Student: How does a binder grip a surface where hydrophobic side chains lie among acidic and basic ones? That is the problem at this site, made of strands and loops, on a LytR/AlgR family response regulator transcription factor from Chryseobacterium.

The target sequence is: MKSSGQRHRIDFNEILYVESIKDYVNIRTENEEFIVLDTLKSMEIQLSERFVRIHKFFIVNLDKIKSIGAKKVNFPGYEIPIGESYRAGLLDRLK

The starting nanobody is: QVQLQESGGGLVQPGGSLRLSCAASGFTSRINFVRWYRQAPGEEREFVAFILLSNGITNYADSVKGRFTISRDNGKNTLYLQMNSLKPEDTAVYFCVASVRGAPDSWGQGTQVTVSS

This is the structural model for those sequences.
Amino acid sequence: MKSSGQRHRIDFNEILYVESIKDYVNIRTENEEFIVLDTLKSMEIQLSERFVRIHKFFIVNLDKIKSIGAKKVNFPGYEIPIGESYRAGLLDRLK
Amino acid sequence: QVQLQESGGGLVQPGGSLRLSCAASGFTSRINFVRWYRQAPGEEREFVAFILLSNGITNYADSVKGRFTISRDNGKNTLYLQMNSLKPEDTAVYFCVASVRGAPDSWGQGTQVTVSS
Repeated sequence: MKSSGQRHRIDFNEILYVESIKDYVNIRTENEEFIVLDTLKSMEIQLSERFVRIHKFFIVNLDKIKSIGAKKVNFPGYEIPIGESYRAGLLDRLK
Repeated sequence: QVQLQESGGGLVQPGGSLRLSCAASGFTSRINFVRWYRQAPGEEREFVAFILLSNGITNYADSVKGRFTISRDNGKNTLYLQMNSLKPEDTAVYFCVASVRGAPDSWGQGTQVTVSS
């Protein structure tokens, strides 16, 4: 049933985070980046429950977080800021 | 692995122009796209513009659209931000940021732009 080769197939399990940059999103995996014409709101609908918005410009994959600091979420080699209004929701999802 | 150096900032009168440069060195072939951000004192960093290096697609914050133009040196590791019709609200430290394949984003040190009213 799959149509081969017609668009990027990105395994959600590979995604570290998604960043909003104006009209585009940057989907970062461990080895690659994909710039797609889309919004974080649309990405929240498309991504699994394992993804959480932690900043007005960032969605992160809970399964890839290495550690959480006062103002940042850490991945191996990457740091993503936590928006103040998003912090409580992030911590609730980690329970 | 990628180092960035901004230059071209300075003091300018309202309505004036400046061209900022972002010179990249190191493993520059891994740069996917470059952004410009700015930060005024006491403010969060604000997106200004980006360029996707593979196809040259650009995008701009609404506050600068029509006044600022991001470009690259053909085949070189230098990006530019041409800033025209400058306003006092454009006063900030400007940073270039490289999105690097398989690595964290690389940030420059910043260059000050001051538009005196």

Tutor: It has to cover the oily groups while giving any buried charge a partner. All structures and binding effects here are computed predictions, not measurements. Numbering runs sequentially along each chain rather than by an antibody scheme.

Student: What does A103S, in CDR3, do?

Tutor: Predicted binding is essentially unchanged, so the starting design stays. Binder Ala103 hydrogen-bonds through its backbone to target Arg28 and Tyr78, and serine keeps only the Arg28 bond. With the backbone making the contact, this small side-chain change may matter little.

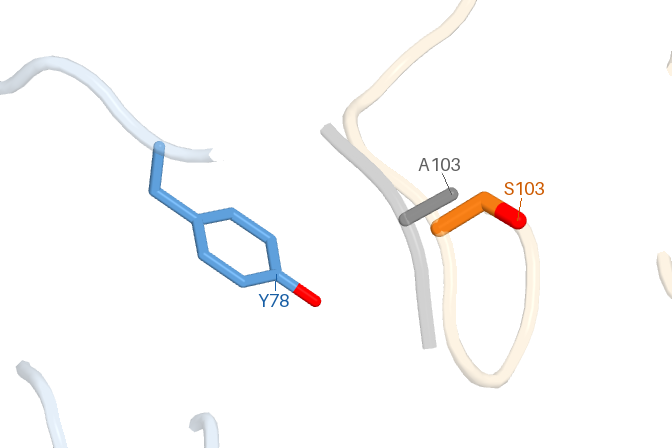
A103S is shown near target Tyr78, with the old side chain gray, the new one orange and target residues blue. Only one of the repeated predictions is pictured each time, with dashes for its possible hydrogen bonds; the description keeps to bonds found in a majority of the models.

Student: What about R35V in CDR1 with F50W in CDR2?

Tutor: The pair is predicted to impair binding and is dropped. Binder Arg35 forms a salt bridge with target Glu19 and touches Ile21, while binder Phe50 rests against target Ile21 and Tyr24. The mutant has no reliable pose, so the lost charge and the larger ring are both only suspects.

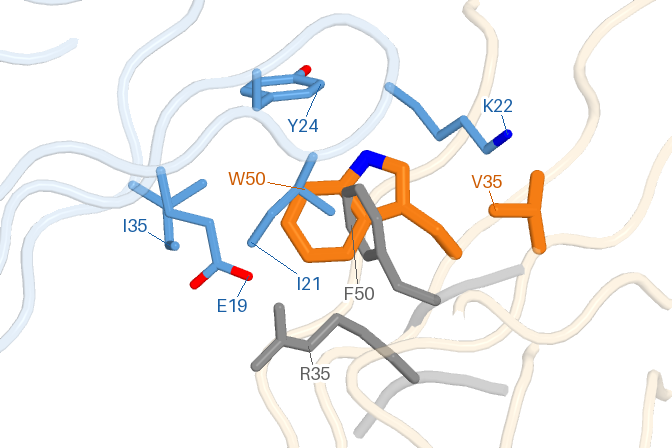
R35V and F50W are shown with target Glu19, Ile21, Tyr24 and Ile35.

Student: And F33S in CDR1, together with A103S and P104K?

Tutor: That is a predicted gain, making this the best design so far. Binder position 33 trades packing against target Ile21, Asn26 and Ile35 for a hydrogen bond to target Glu33. Binder Ser103 keeps the backbone bond to target Arg28 but not Tyr78, and binder Lys104 touches target Gly77 as proline does.

The pose also shifts. Binder Arg35 moves its salt bridge from target Glu19 to Glu33, and binder Tyr37 and Glu44 reach target Glu19 and His55, respectively. Binder Phe47 lets go of target Lys22, and binder Val100 of target Arg28. Better pairing of Glu33 may explain the gain, but no single edit can claim it.

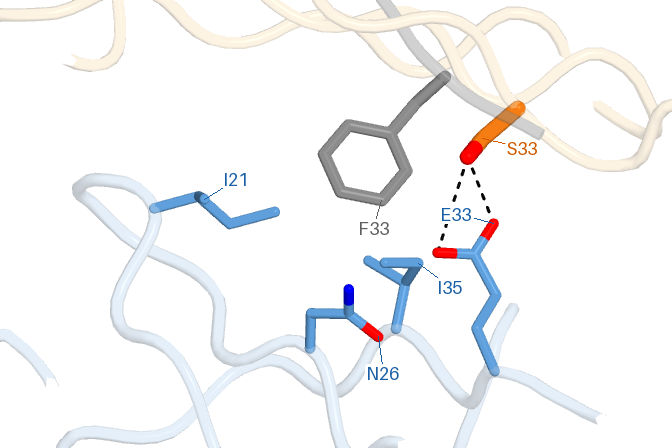
F33S is shown with target Ile21, Asn26, Glu33 and Ile35.

Student: From there, what do R101K, S103Q and D105K do in CDR3?

Tutor: They bring a large predicted loss and are discarded. Binder Arg101 only grazes target Asn31 and Glu32, and binder Ser103 uses its backbone, but binder Asp105 forms a salt bridge with target Arg28 and touches Tyr78. Lysine at 105 could turn attraction into repulsion, though the mutant cannot be placed with confidence.

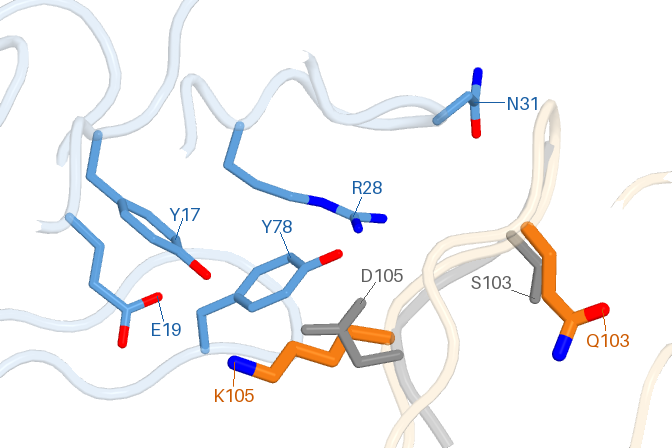
S103Q and D105K are shown with target Arg28, Asn31 and Tyr78.

Student: Suppose CDR2 swaps two residues, with F50L and L52F?

Tutor: The swap is predicted to diminish binding and is not kept. Binder Phe50 covers target Ile21, Tyr24 and Ile35, and binder Leu52 also meets that Ile35. No dependable pose emerges, but since the composition is unchanged, the placement of each hydrophobic shape seems to matter.

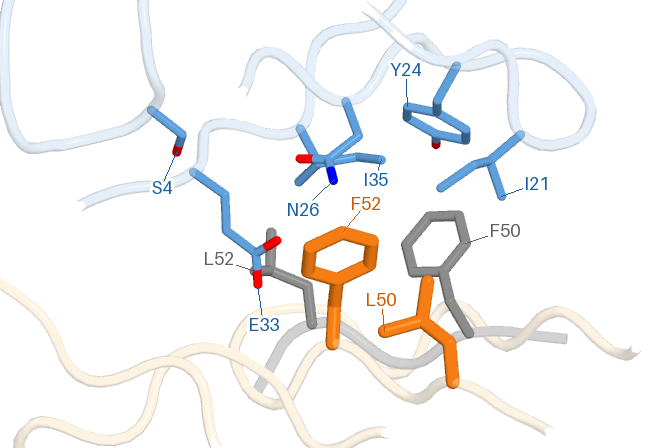
F50L and L52F are shown with target Ser4, Ile21, Tyr24 and Ile35.

Student: How do R35K and G102S fare?

Tutor: They are predicted to boost binding greatly, and this mutant becomes the best design so far. Binder Lys35 retains the salt bridge to target Glu33. Binder Ser102 keeps glycine's backbone bond to target Asn31 and adds backbone and side-chain hydrogen bonds to target Glu32, while binder Ser99 loses its bond to target Arg28. The new bonds to an acidic group are a plausible cause, but the two edits are not separated.

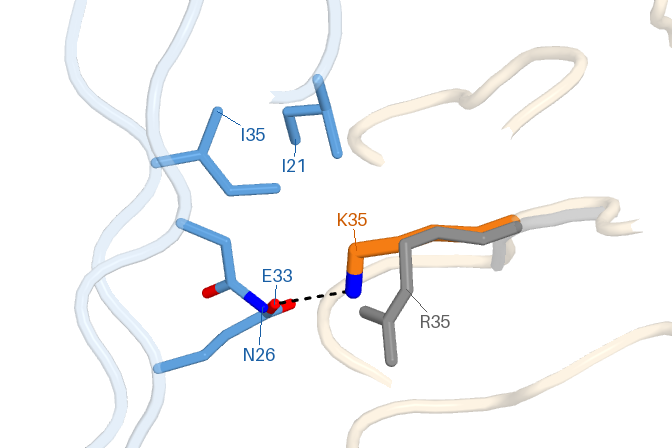
R35K is shown with target Ile21, Asn26, Glu33 and Ile35.

Student: What happens with F50E?

Tutor: A large predicted loss follows, so phenylalanine stays. There is no trustworthy pose, but replacing a ring with a carboxylate against target Ile21, Tyr24 and Ile35 would likely sacrifice packing and bury an unpaired charge.

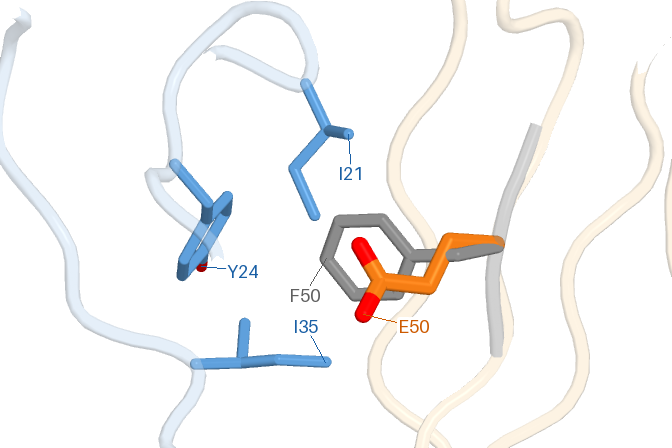
F50E is laid onto the earlier design's pose beside target Ile21, Tyr24 and Ile35.

Student: And L52R, N59Y and S99A?

Tutor: Together they are predicted to impair binding severely, and none is kept. Binder Leu52 only brushes target Ile35, but binder Asn59 lies against target Lys22, Asp23 and Tyr24, hydrogen-bonding to the aspartate's backbone and side chain. Binder Ser99 bonds to target Glu33. Disrupting these polar contacts may be costly, though without a credible pose the blame is uncertain.

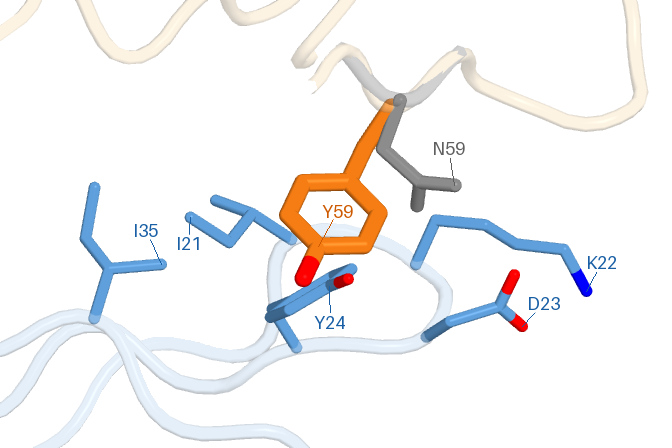
N59Y is laid onto the earlier design's pose near target Lys22, Asp23 and Tyr24.

Student: What of F50S, K104R and D105E?

Tutor: This mutant is set aside with a large predicted loss. Serine removes the ring covering the target's hydrophobic patch. The other edits preserve charge but extend the side chains that meet target Gly77 and Arg28. Any of these could contribute, and the pose is unresolved.

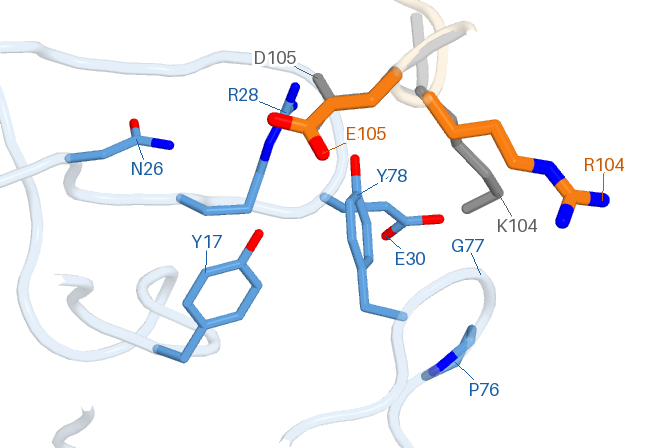
K104R and D105E are laid onto the earlier design's pose near target Arg28, Gly77 and Tyr78.

Student: What does L52F do alone?

Tutor: It is predicted to diminish binding sharply, so leucine remains. Light contact with target Ile35 gives way to packing against target Ser4, and binder Ser99 regains its bond to target Arg28. Those contacts do not explain the loss.

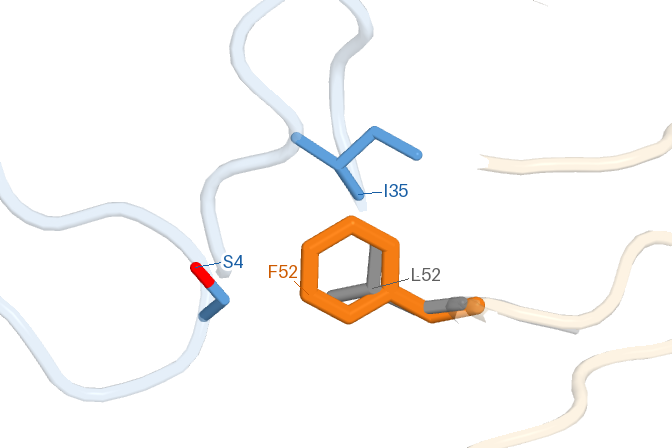
L52F is shown with target Ser4 and Ile35.

Student: How about F50Q, N59G and S102A?

Tutor: The predicted loss is large, and the edits are dropped. They remove the ring on the target's hydrophobic patch, the amide bonding to target Asp23 and the hydroxyl bonding to target Glu32. The mutant has no convincing pose, and their shares cannot be separated.

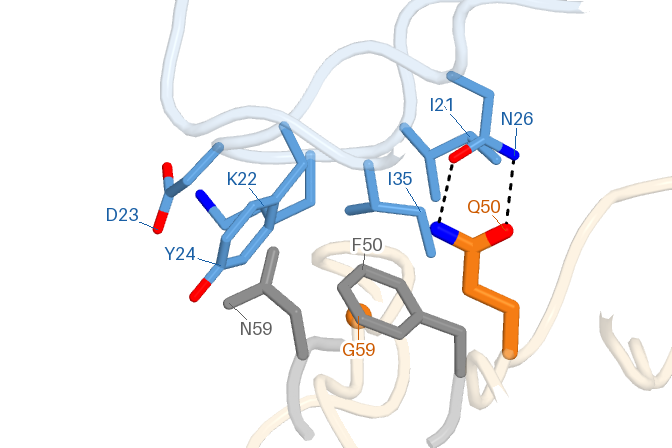
F50Q and N59G are shown with target Ile21, Asp23, Tyr24 and Ile35.

Student: And S33R, L52K and S102G?

Tutor: These are predicted to impair binding greatly and are not carried forward. Binder Ser33 and Ser102 give up the hydroxyls that bond to target Glu33 and Glu32, and lysine brings charge toward target Ile35. Arginine might seem suited to a glutamate, yet it may be too long here. With the pose uncertain, that is only a guess.

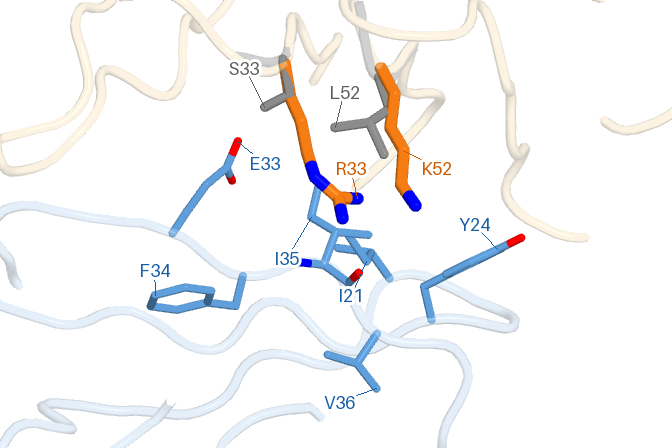
S33R and L52K are laid onto the earlier design's pose near target Glu33 and Ile35.

Student: What does F50Y do?

Tutor: It gives a large predicted loss, so Phe50 stays. Tyrosine still contacts target Ile21, Tyr24 and Ile35. Binder Asn59 loses target Tyr24 and binder Lys104 loses target Gly77, while binder Ser99 regains target Arg28. The added hydroxyl may be poorly accommodated, but the contacts hardly explain so large an effect.

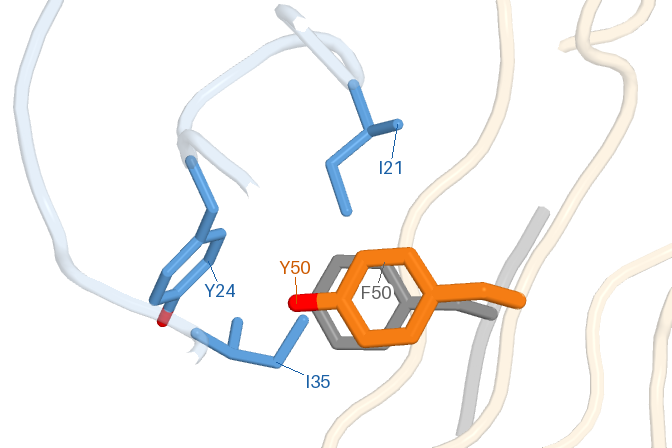
F50Y is shown with target Ile21, Tyr24 and Ile35.

Student: And F50V?

Tutor: Valine is predicted to diminish binding and is not adopted. It scarcely reaches target Ile21 and Ile35 and misses Tyr24. Elsewhere, binder Glu44 gains contact with target Pro81, and binder Lys104 leaves target Gly77. The loss is milder than with glutamate or tyrosine, suggesting that this patch tolerates underfilling better than added polarity.

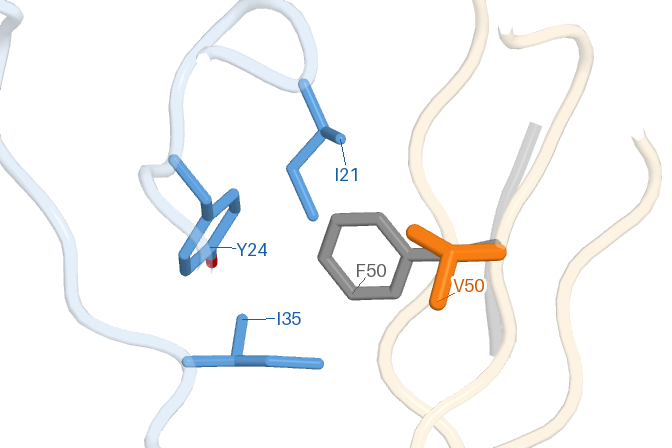
F50V is shown with target Ile21, Tyr24 and Ile35.

Student: What about S99G in CDR3?

Tutor: It is predicted to improve binding and gives the new best design so far. Serine's hydrogen bond and packing with target Glu33 dwindle to a faint touch, binder Asp105 ends up near that like-charged glutamate, and binder Lys104 loses target Gly77. These changes do not account for a gain. Perhaps glycine lets the loop adopt a more comfortable shape.

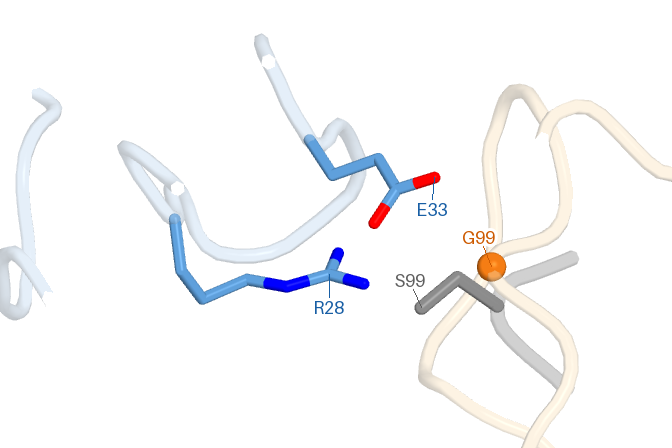
S99G is shown with target Arg28 and Glu33.

Student: What follows from G99K with D105E?

Tutor: A large predicted loss, so neither is kept. Binder Gly99 just skims target Glu33, while binder Asp105 pairs with target Arg28 and bonds through its backbone to target Tyr78. Longer side chains might crowd this region, but there is no reliable pose to show it.

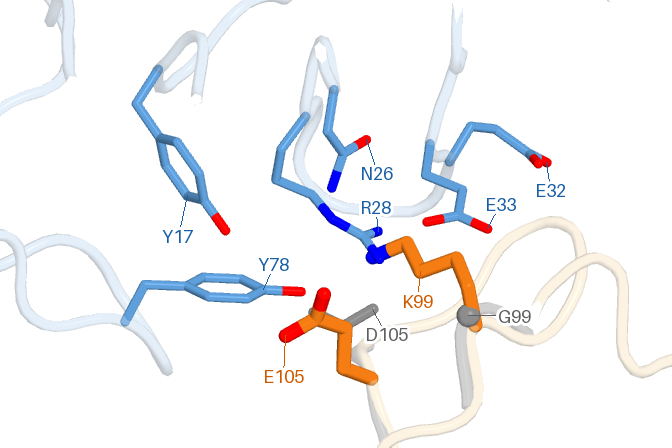
G99K and D105E are shown with target Arg28, Glu32, Glu33 and Tyr78.

Student: Which design comes out best overall?

Tutor: The one carrying F33S, R35K, S99G, G102S, A103S and P104K, with a confidently modelled interface and a large predicted gain over the start.

Its sequence is: QVQLQESGGGLVQPGGSLRLSCAASGFTSRINSVKWYRQAPGEEREFVAFILLSNGITNYADSVKGRFTISRDNGKNTLYLQMNSLKPEDTAVYFCVAGVRSSKDSWGQGTQVTVSS

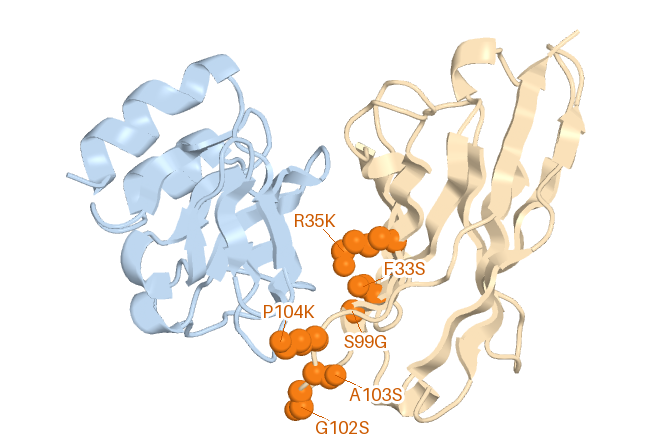
The final complex shows the target in pale blue and the binder in pale orange, with side chains that differ from the start as orange spheres.

Student: So what does this target want from a binder?

Tutor: The predictions favor a hydrophobic core with polar partners around it. Binder Phe50 covers target Ile21, Tyr24 and Ile35, flanked by binder Phe47, Leu52 and Ile57. Target Glu33 takes hydrogen bonds from binder Asn32 and Ser33 and a positive charge from binder Lys35. Binder Ser102 and Asn59 offer compact hydrogen-bonding groups to target Glu32 and Asp23, while binder Asp62 and Asp105 pair with target Lys22 and Arg28. Glycine is favored at binder position 99.

They disfavor polar or smaller replacements at 50 and phenylalanine at 52. Positive charges at 33, 52, 99 or 105, and glutamate at 105, also look risky, although that evidence comes only from combined edits.